# Side-chain preferences at the interface of a nanobody and a DUF3253 domain-containing protein

Target, a DUF3253 domain-containing protein from an Anaerolineales bacterium: MSSKKYTKKISDEEVRETILQMCSAAGTDSSVKPEDIAIEIYPEEWQSVLKRVRLFAKQLALTNEIEILRKGQPVDPNDFKGLIRLRVTEAFLNGDNERANLSIA

Starting nanobody: QVQLVESGGGLAKPGGSLRLSCVATGTVSLIQSAGWYRQAPGKDRELVAEIKIGGETNYADSVKGRFTISRDDAKNAVYLQMSDLKSEDTAVYYCNIRIIQFPPSGIYTRDYWGQGTRVTVSS

Predicted complex (target, then binder):
Amino acid sequence: MSSKKYTKKISDEEVRETILQMCSAAGTDSSVKPEDIAIEIYPEEWQSVLKRVRLFAKQLALTNEIEILRKGQPVDPNDFKGLIRLRVTEAFLNGDNERANLSIA
Amino acid sequence: QVQLVESGGGLAKPGGSLRLSCVATGTVSLIQSAGWYRQAPGKDRELVAEIKIGGETNYADSVKGRFTISRDDAKNAVYLQMSDLKSEDTAVYYCNIRIIQFPPSGIYTRDYWGQGTRVTVSS
């Protein structure tokens, strides 16, 4: 019997939020390891979320919220391997992302 | 479904101080940016101060050195500390919070506005 009532449930939204928050805090002159993001989300079993972190990092890179770096250089989000780091884009920091303009009366 | 609650406005004397607060309630995810705008009678609404995710700030020239914007993401709150107030600062102040939405793919941002809080600086 699973003991899921005591296990933290981590949503896809929480993973994407944590990637963007940590990369934004690091800024465009630095970068963040996927492992550190996983540790922030679920320190007790961070390895269990690392694959999801890498998956959502790919998605965020394809939509230009972040860049995936290898040895300090941006790489193709569809073709990366090995040790990577993540860096926020200026476009995301400046709010150039697509807007849902539904908040005005 | 986000609602903004503004507070801290009122009457001040020239040289005085006020602190505006704006708290977002409801389904609040990640705040991409937040700011304060003001509108004086007969004038267009203008940006006063803005703070982005990551901490970068931007101020109107007329308030630089006198006003300080800050955010507390744990409380979903944005603050404007106003010091050395001048009669020209008299206006209705509006909080704006841009919240990131997480559909199944991609992201979107959505702007929310407060109803406004009046600041009057009388000599």

The site combines a helical face of the target, running from E13 to S24, with a patch around F92 and the loop that follows it. The binder rests L30 of CDR1 and F102 of CDR3 on the helix, surrounds target F92 with Q32, I53, I100 and I107, and pairs its CDR3 backbone with the loop. Numbering is sequential along each chain and follows no antibody scheme.

All structures and changes in binding are predicted, and none is measured. A script chooses the substitutions, and each mutant is built on and compared with the current lead, the best design so far.

## The F92 patch and the helical face

Computed against the starting design, Q32K+I53V is strongly negative for binding. Binder Q32 originally lies against target F92 and hydrogen-bonds to the backbone of F92 and L93, while binder I53 contacts target S24 and F92. The mutant cannot be placed reliably. Lysine lacks glutamine's amide and valine has less reach than isoleucine, so either could loosen this patch.

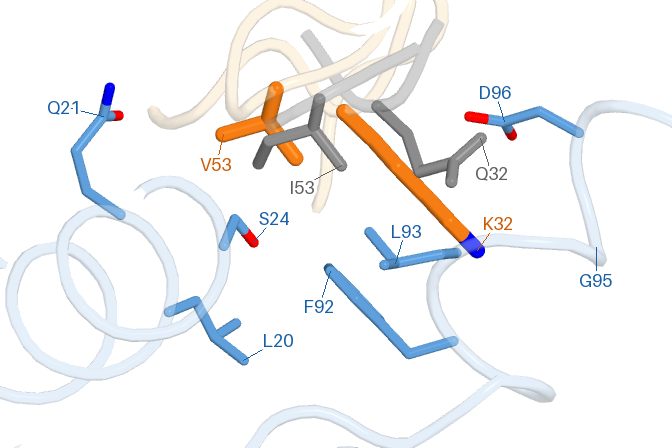
Binder Q32K+I53V near target S24, F92 and L93, with old side chains in gray, new ones in orange and target residues in blue. The close-ups each come from a single predicted structure, whose polar contacts are dashed; the text follows the consensus of the predictions, so the two can differ.

S29H+P103W is predicted to weaken binding. Beforehand, binder S29 grazes target E13 and E17, and the backbone of binder P103 hydrogen-bonds to target R16. Removing proline may relax a useful CDR3 turn, but the mutant's position is too uncertain to show this.

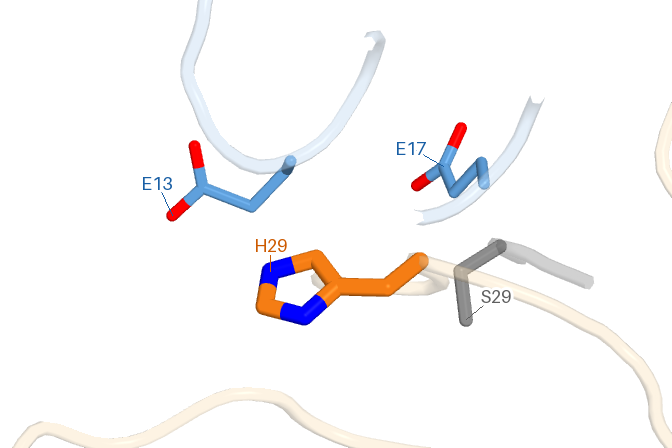
Binder S29H beside target E13 and E17.

## CDR3 and the CDR2 rim

With I107V+Y108L+T109A, predicted affinity improves, and this mutant becomes the current lead. Binder V107 keeps the contact with target E65 but gives up F92, and binder L108 lies on target E98 where tyrosine lay on A100. Binder A109 retains the backbone bond to target A100 without that to E98, and binder Q32 loses its bond to target L93. These contacts do not explain the gain, although smaller side chains may seat CDR3 more easily.

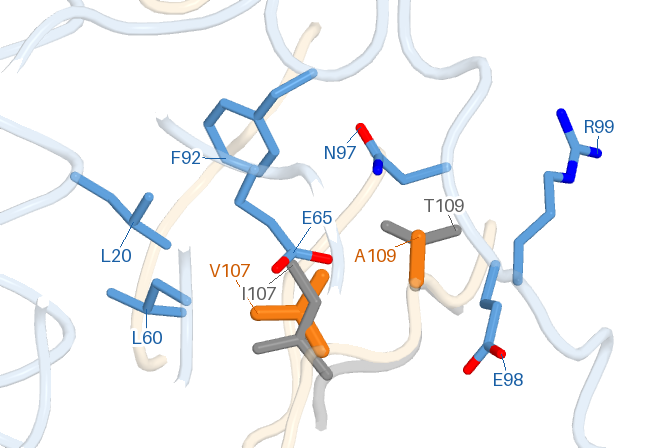
Binder I107V+T109A with target E65, F92 and E98.

Relative to the current lead, S29G+S33A+G54N+P104G is computed to be positive for binding, and it is carried forward. Binder N54 settles against target L93, which glycine only brushed, and binder G104 makes a backbone hydrogen bond to target R16, which proline scarcely reached. Binder G29 remains peripheral, and position 33 has no lasting contact before or after. Added CDR2 packing and a more pliable CDR3 turn are both plausible causes.

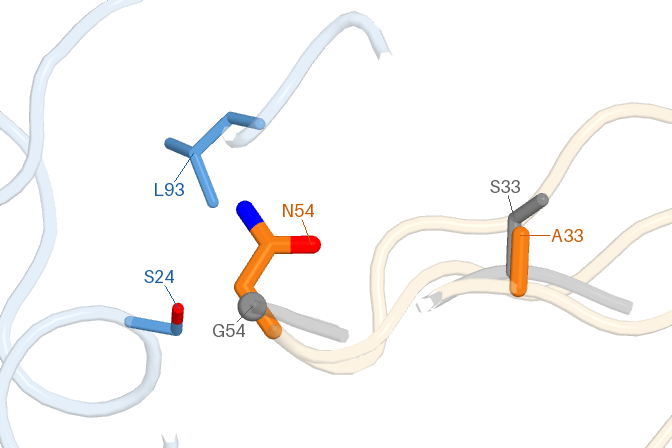
Binder G54N+S33A, shown with target S24 and L93.

F102Y+G104V greatly weakens modelled binding. Binder F102 spans target E13, R16, E17 and L20, whereas tyrosine loses L20, and valine at binder 104 forfeits the bond to R16. The nanobody shifts, with its L30 gaining a backbone bond to target E17. Either a hydroxyl near nonpolar surface or a branched residue in the turn could be responsible.

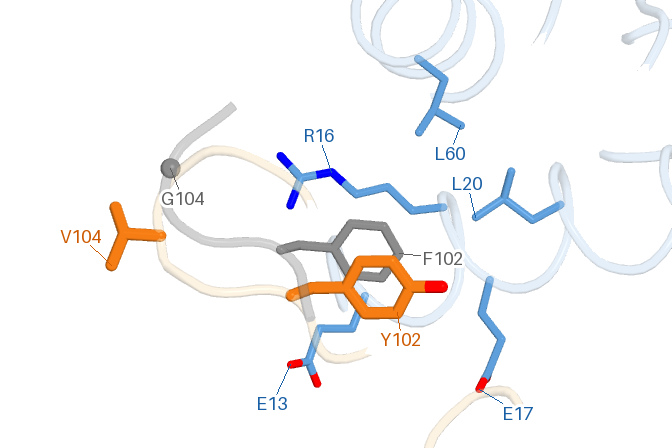
Binder F102Y+G104V with target E13, R16, E17 and L20.

## The surroundings of target R99

For K52D+R98K+R110H, expected affinity falls far below that of the current lead. In the lead, binder K52 skims target L93 and N94, binder R98 sits near the like-charged target R99, and binder R110 rests on target A100. No dependable arrangement emerges for the mutant, so the effect of reversing the charge at 52 cannot be separated from that of replacing the arginines.

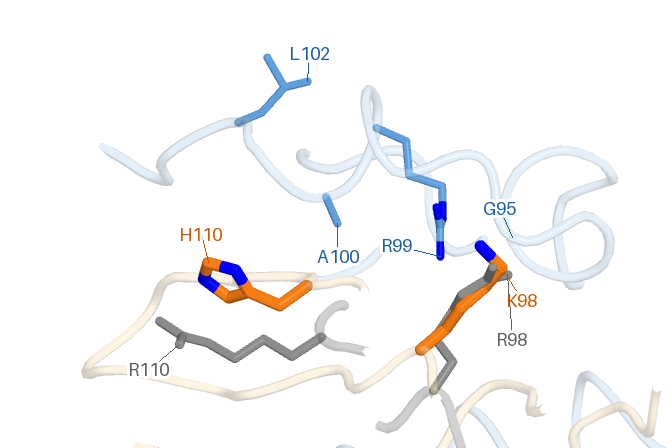
Binder R98K+R110H near target R99, A100 and L102.

The computed effect of R98E+I100L+S105M on binding is strongly negative. Glutamate might be expected to relieve repulsion from target R99, but the mutant also reshapes binder I100, which contacts target F92, and enlarges binder S105, at the fringe of target R16 and Q59. Without a trustworthy model of the complex, the cause stays open.

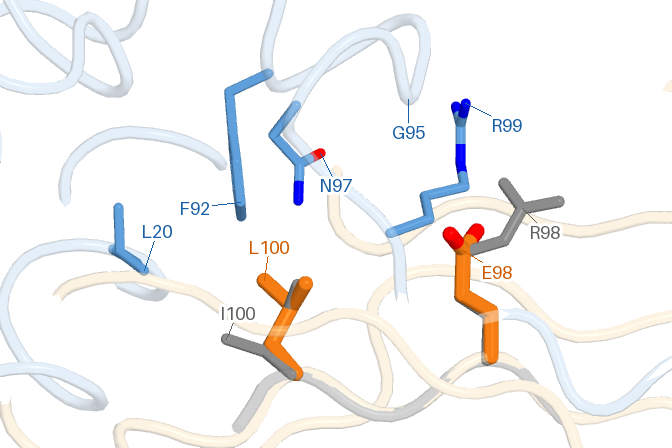
Binder R98E+I100L laid onto the current lead's pose, near target L20, F92 and R99.

## The CDR3 tip and its flanks

F102W+S105E is expected to weaken binding. The larger ring trades target E13 for L60, and binder E105 only brushes target T63. Binder N54 gains contact with target S24, but binder G104 loses its bond to target R16, suggesting that the added bulk or charge disturbs the turn.

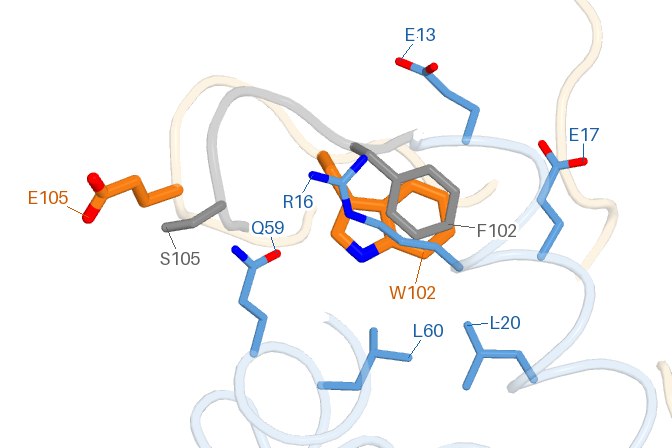
Binder F102W+S105E with target E13, R16, L20, Q59 and L60.

With S105T+G106R, predicted affinity rises, making this mutant the current lead. Both binder positions previously made only glancing contacts. Now T105 presses against target Q59 and R106 forms a salt bridge with target E98, while binder R98 gains packing against target R99. Threonine's extra methyl group and arginine's complementary charge may both contribute.

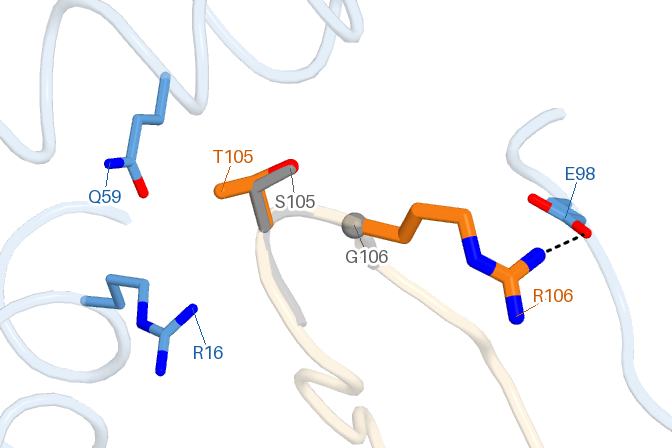
Binder S105T+G106R with target R16, Q59 and E98.

Computed against this new lead, G29S+N54Y+T105V+Y112W is strongly unfavorable for binding. Tyrosine at binder 54 leaves target L93 for S24 and A25. Little else changes in the binder: S29 still grazes target E17, V105 keeps target Q59, W112 has no steady partner, and F102 gains a backbone bond to target R16. Leaving L93 or losing the threonine hydroxyl may matter, but the contacts hardly account for so large a loss.

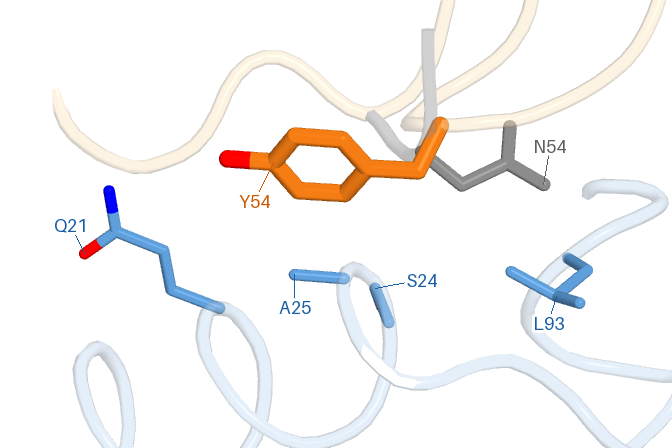
Binder N54Y among target Q21, S24, A25 and L93.

N54D+R106P+V107T+R110Y sharply weakens predicted binding. Proline removes the salt bridge to target E98, and tyrosine exchanges arginine's packing on target A100 for a faint touch on L102. Binder D54 keeps target L93, and binder T107 adds a hydrogen bond to target E65. Binder G104 and T105 lose their respective holds on target R16 and Q59, which would fit a turn distorted by proline.

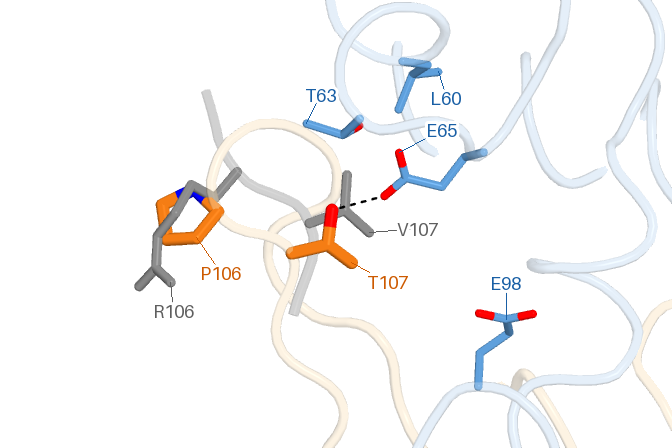
Binder R106P+V107T near target T63, E65 and E98.

For K52F+F102N+L108N, modelled affinity is greatly diminished. Phenylalanine cannot make lysine's hydrogen bond to target N94, binder N102 merely grazes target E13, and binder N108 abandons leucine's packing along target E98 to A100. The nanobody moves, gaining some contacts through its P103 but losing others through G104 and T105. Small polar amides probably cannot stand in for the nonpolar surfaces removed.

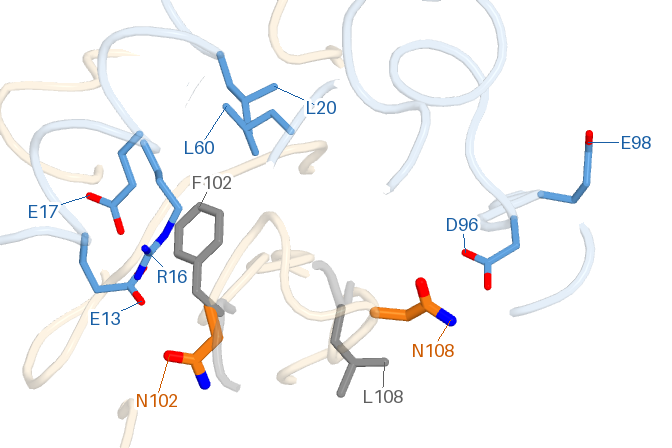
Binder F102N+L108N with target E13, R16, L20 and E98.

## The target loop from E98 to L102

G29F+G104A+D111E is computed to be strongly negative for binding. Binder F29 stays marginal, A104 keeps the backbone bond to target R16, and binder F102 gains one. Binder E111, however, replaces aspartate's salt bridge to target R99 with a backbone bond to target L102, and binder L108 loses target E98. Conserving a charge need not conserve its pairing, perhaps because side-chain length matters here.

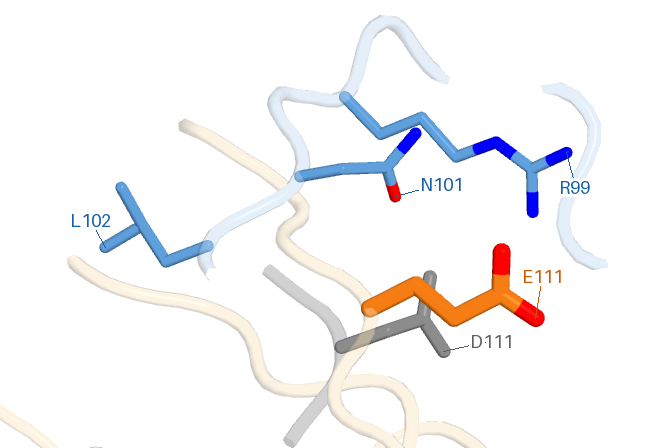
Binder D111E beside target R99, N101 and L102.

G104E+D111H is predicted to weaken binding severely. Binder E104 retains the backbone bond to target R16, but histidine lies against target L102 instead of bridging to R99. The binder also loses the links from its Q32, T105 and R106 to target N97, Q59 and E98, respectively. Broken charge pairing is a likely contributor, although both mutants at 111 also replace G104.

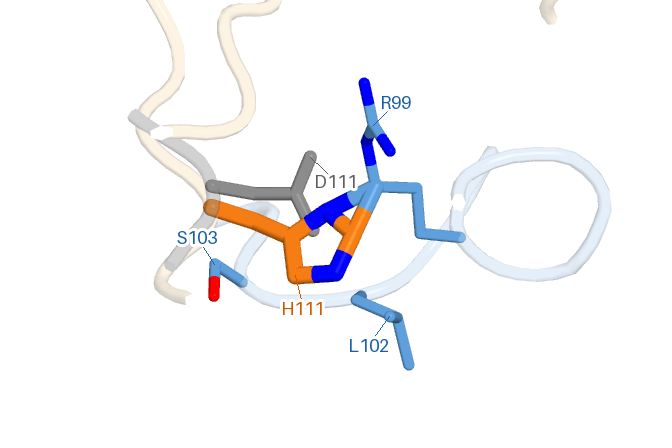
Binder D111H beside target R99, L102 and S103.

With K52Q+L108W, expected affinity drops far below the current lead's. Glutamine loses lysine's hydrogen bond to target N94 and only skims L93. Tryptophan keeps target E98 and A100 but misses R99, so the larger side chain gains no new partner. Either loss could underlie the result.

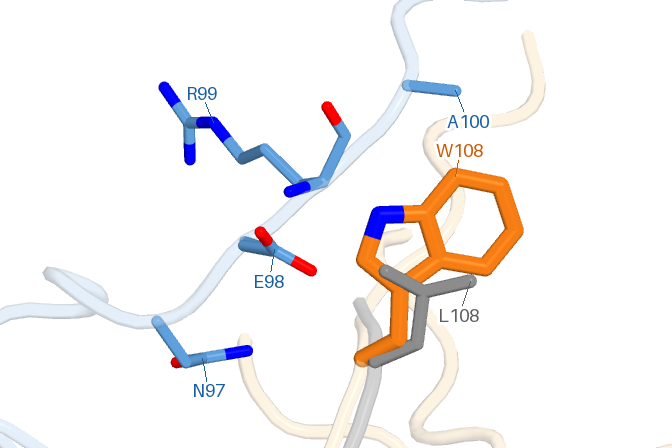
Binder L108W along target N97, E98, R99 and A100.

Computed against the current lead, V107T+L108Y is negative for binding. Threonine contacts target E65 as valine does, while tyrosine retains target E98 but loses R99 and A100. Together with the asparagine and tryptophan mutants, this suggests that leucine suits the loop best, though position 108 never changes alone.

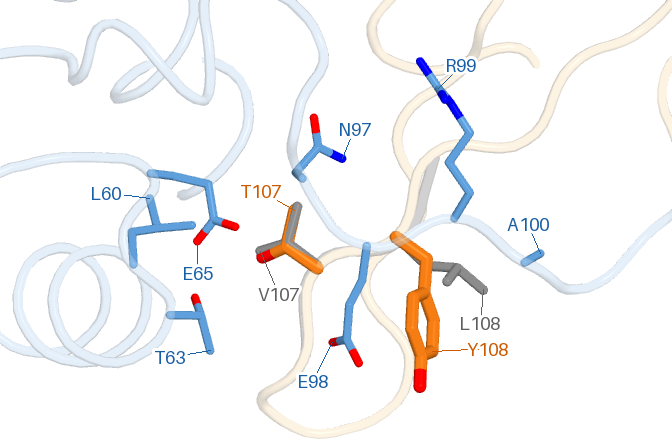
Binder V107T+L108Y with target E65, E98, R99 and A100.

## The interface as a whole

The best design carries S29G+S33A+G54N+P104G+S105T+G106R+I107V+Y108L+T109A. It is predicted to bind far better than the starting nanobody, and its interface is modelled with confidence.

Final nanobody: QVQLVESGGGLAKPGGSLRLSCVATGTVGLIQAAGWYRQAPGKDRELVAEIKINGETNYADSVKGRFTISRDDAKNAVYLQMSDLKSEDTAVYYCNIRIIQFPGTRVLARDYWGQGTRVTVSS

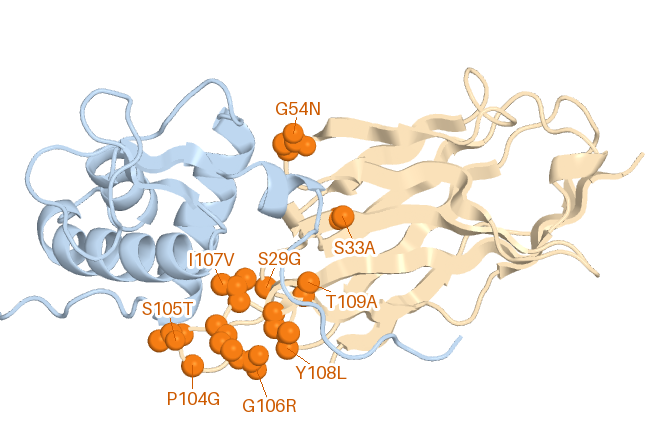
The final complex, with the target in pale blue, the binder in pale orange and side chains that differ from the start as orange spheres.

On the target helix, the predictions favor nonpolar cover from binder L30 and F102. Around target F92 to N94, they favor keeping binder I53 and I100 for packing, Q32 and K52 for hydrogen bonds, and the compact N54 against target L93. At the binder's CDR3 tip, they prefer a flexible G104 beside target R16, followed by small branched residues, T105 and V107, against target Q59 and E65.

Along the target loop, the preferred binder combines an aliphatic L108, backbone pairing through A109 and packing by R110 with complementary charges: R106 for target E98 and D111 for target R99.

The predictions disfavor binders that replace K52, F102 or D111, enlarge G104, put proline at 106, or make 108 aromatic or polar. Because every mutant combines substitutions, these preferences are inferred from groups of changes. They suggest preserving packing and charge pairing together, since several mutants gain a hydrogen bond and still lose much predicted affinity.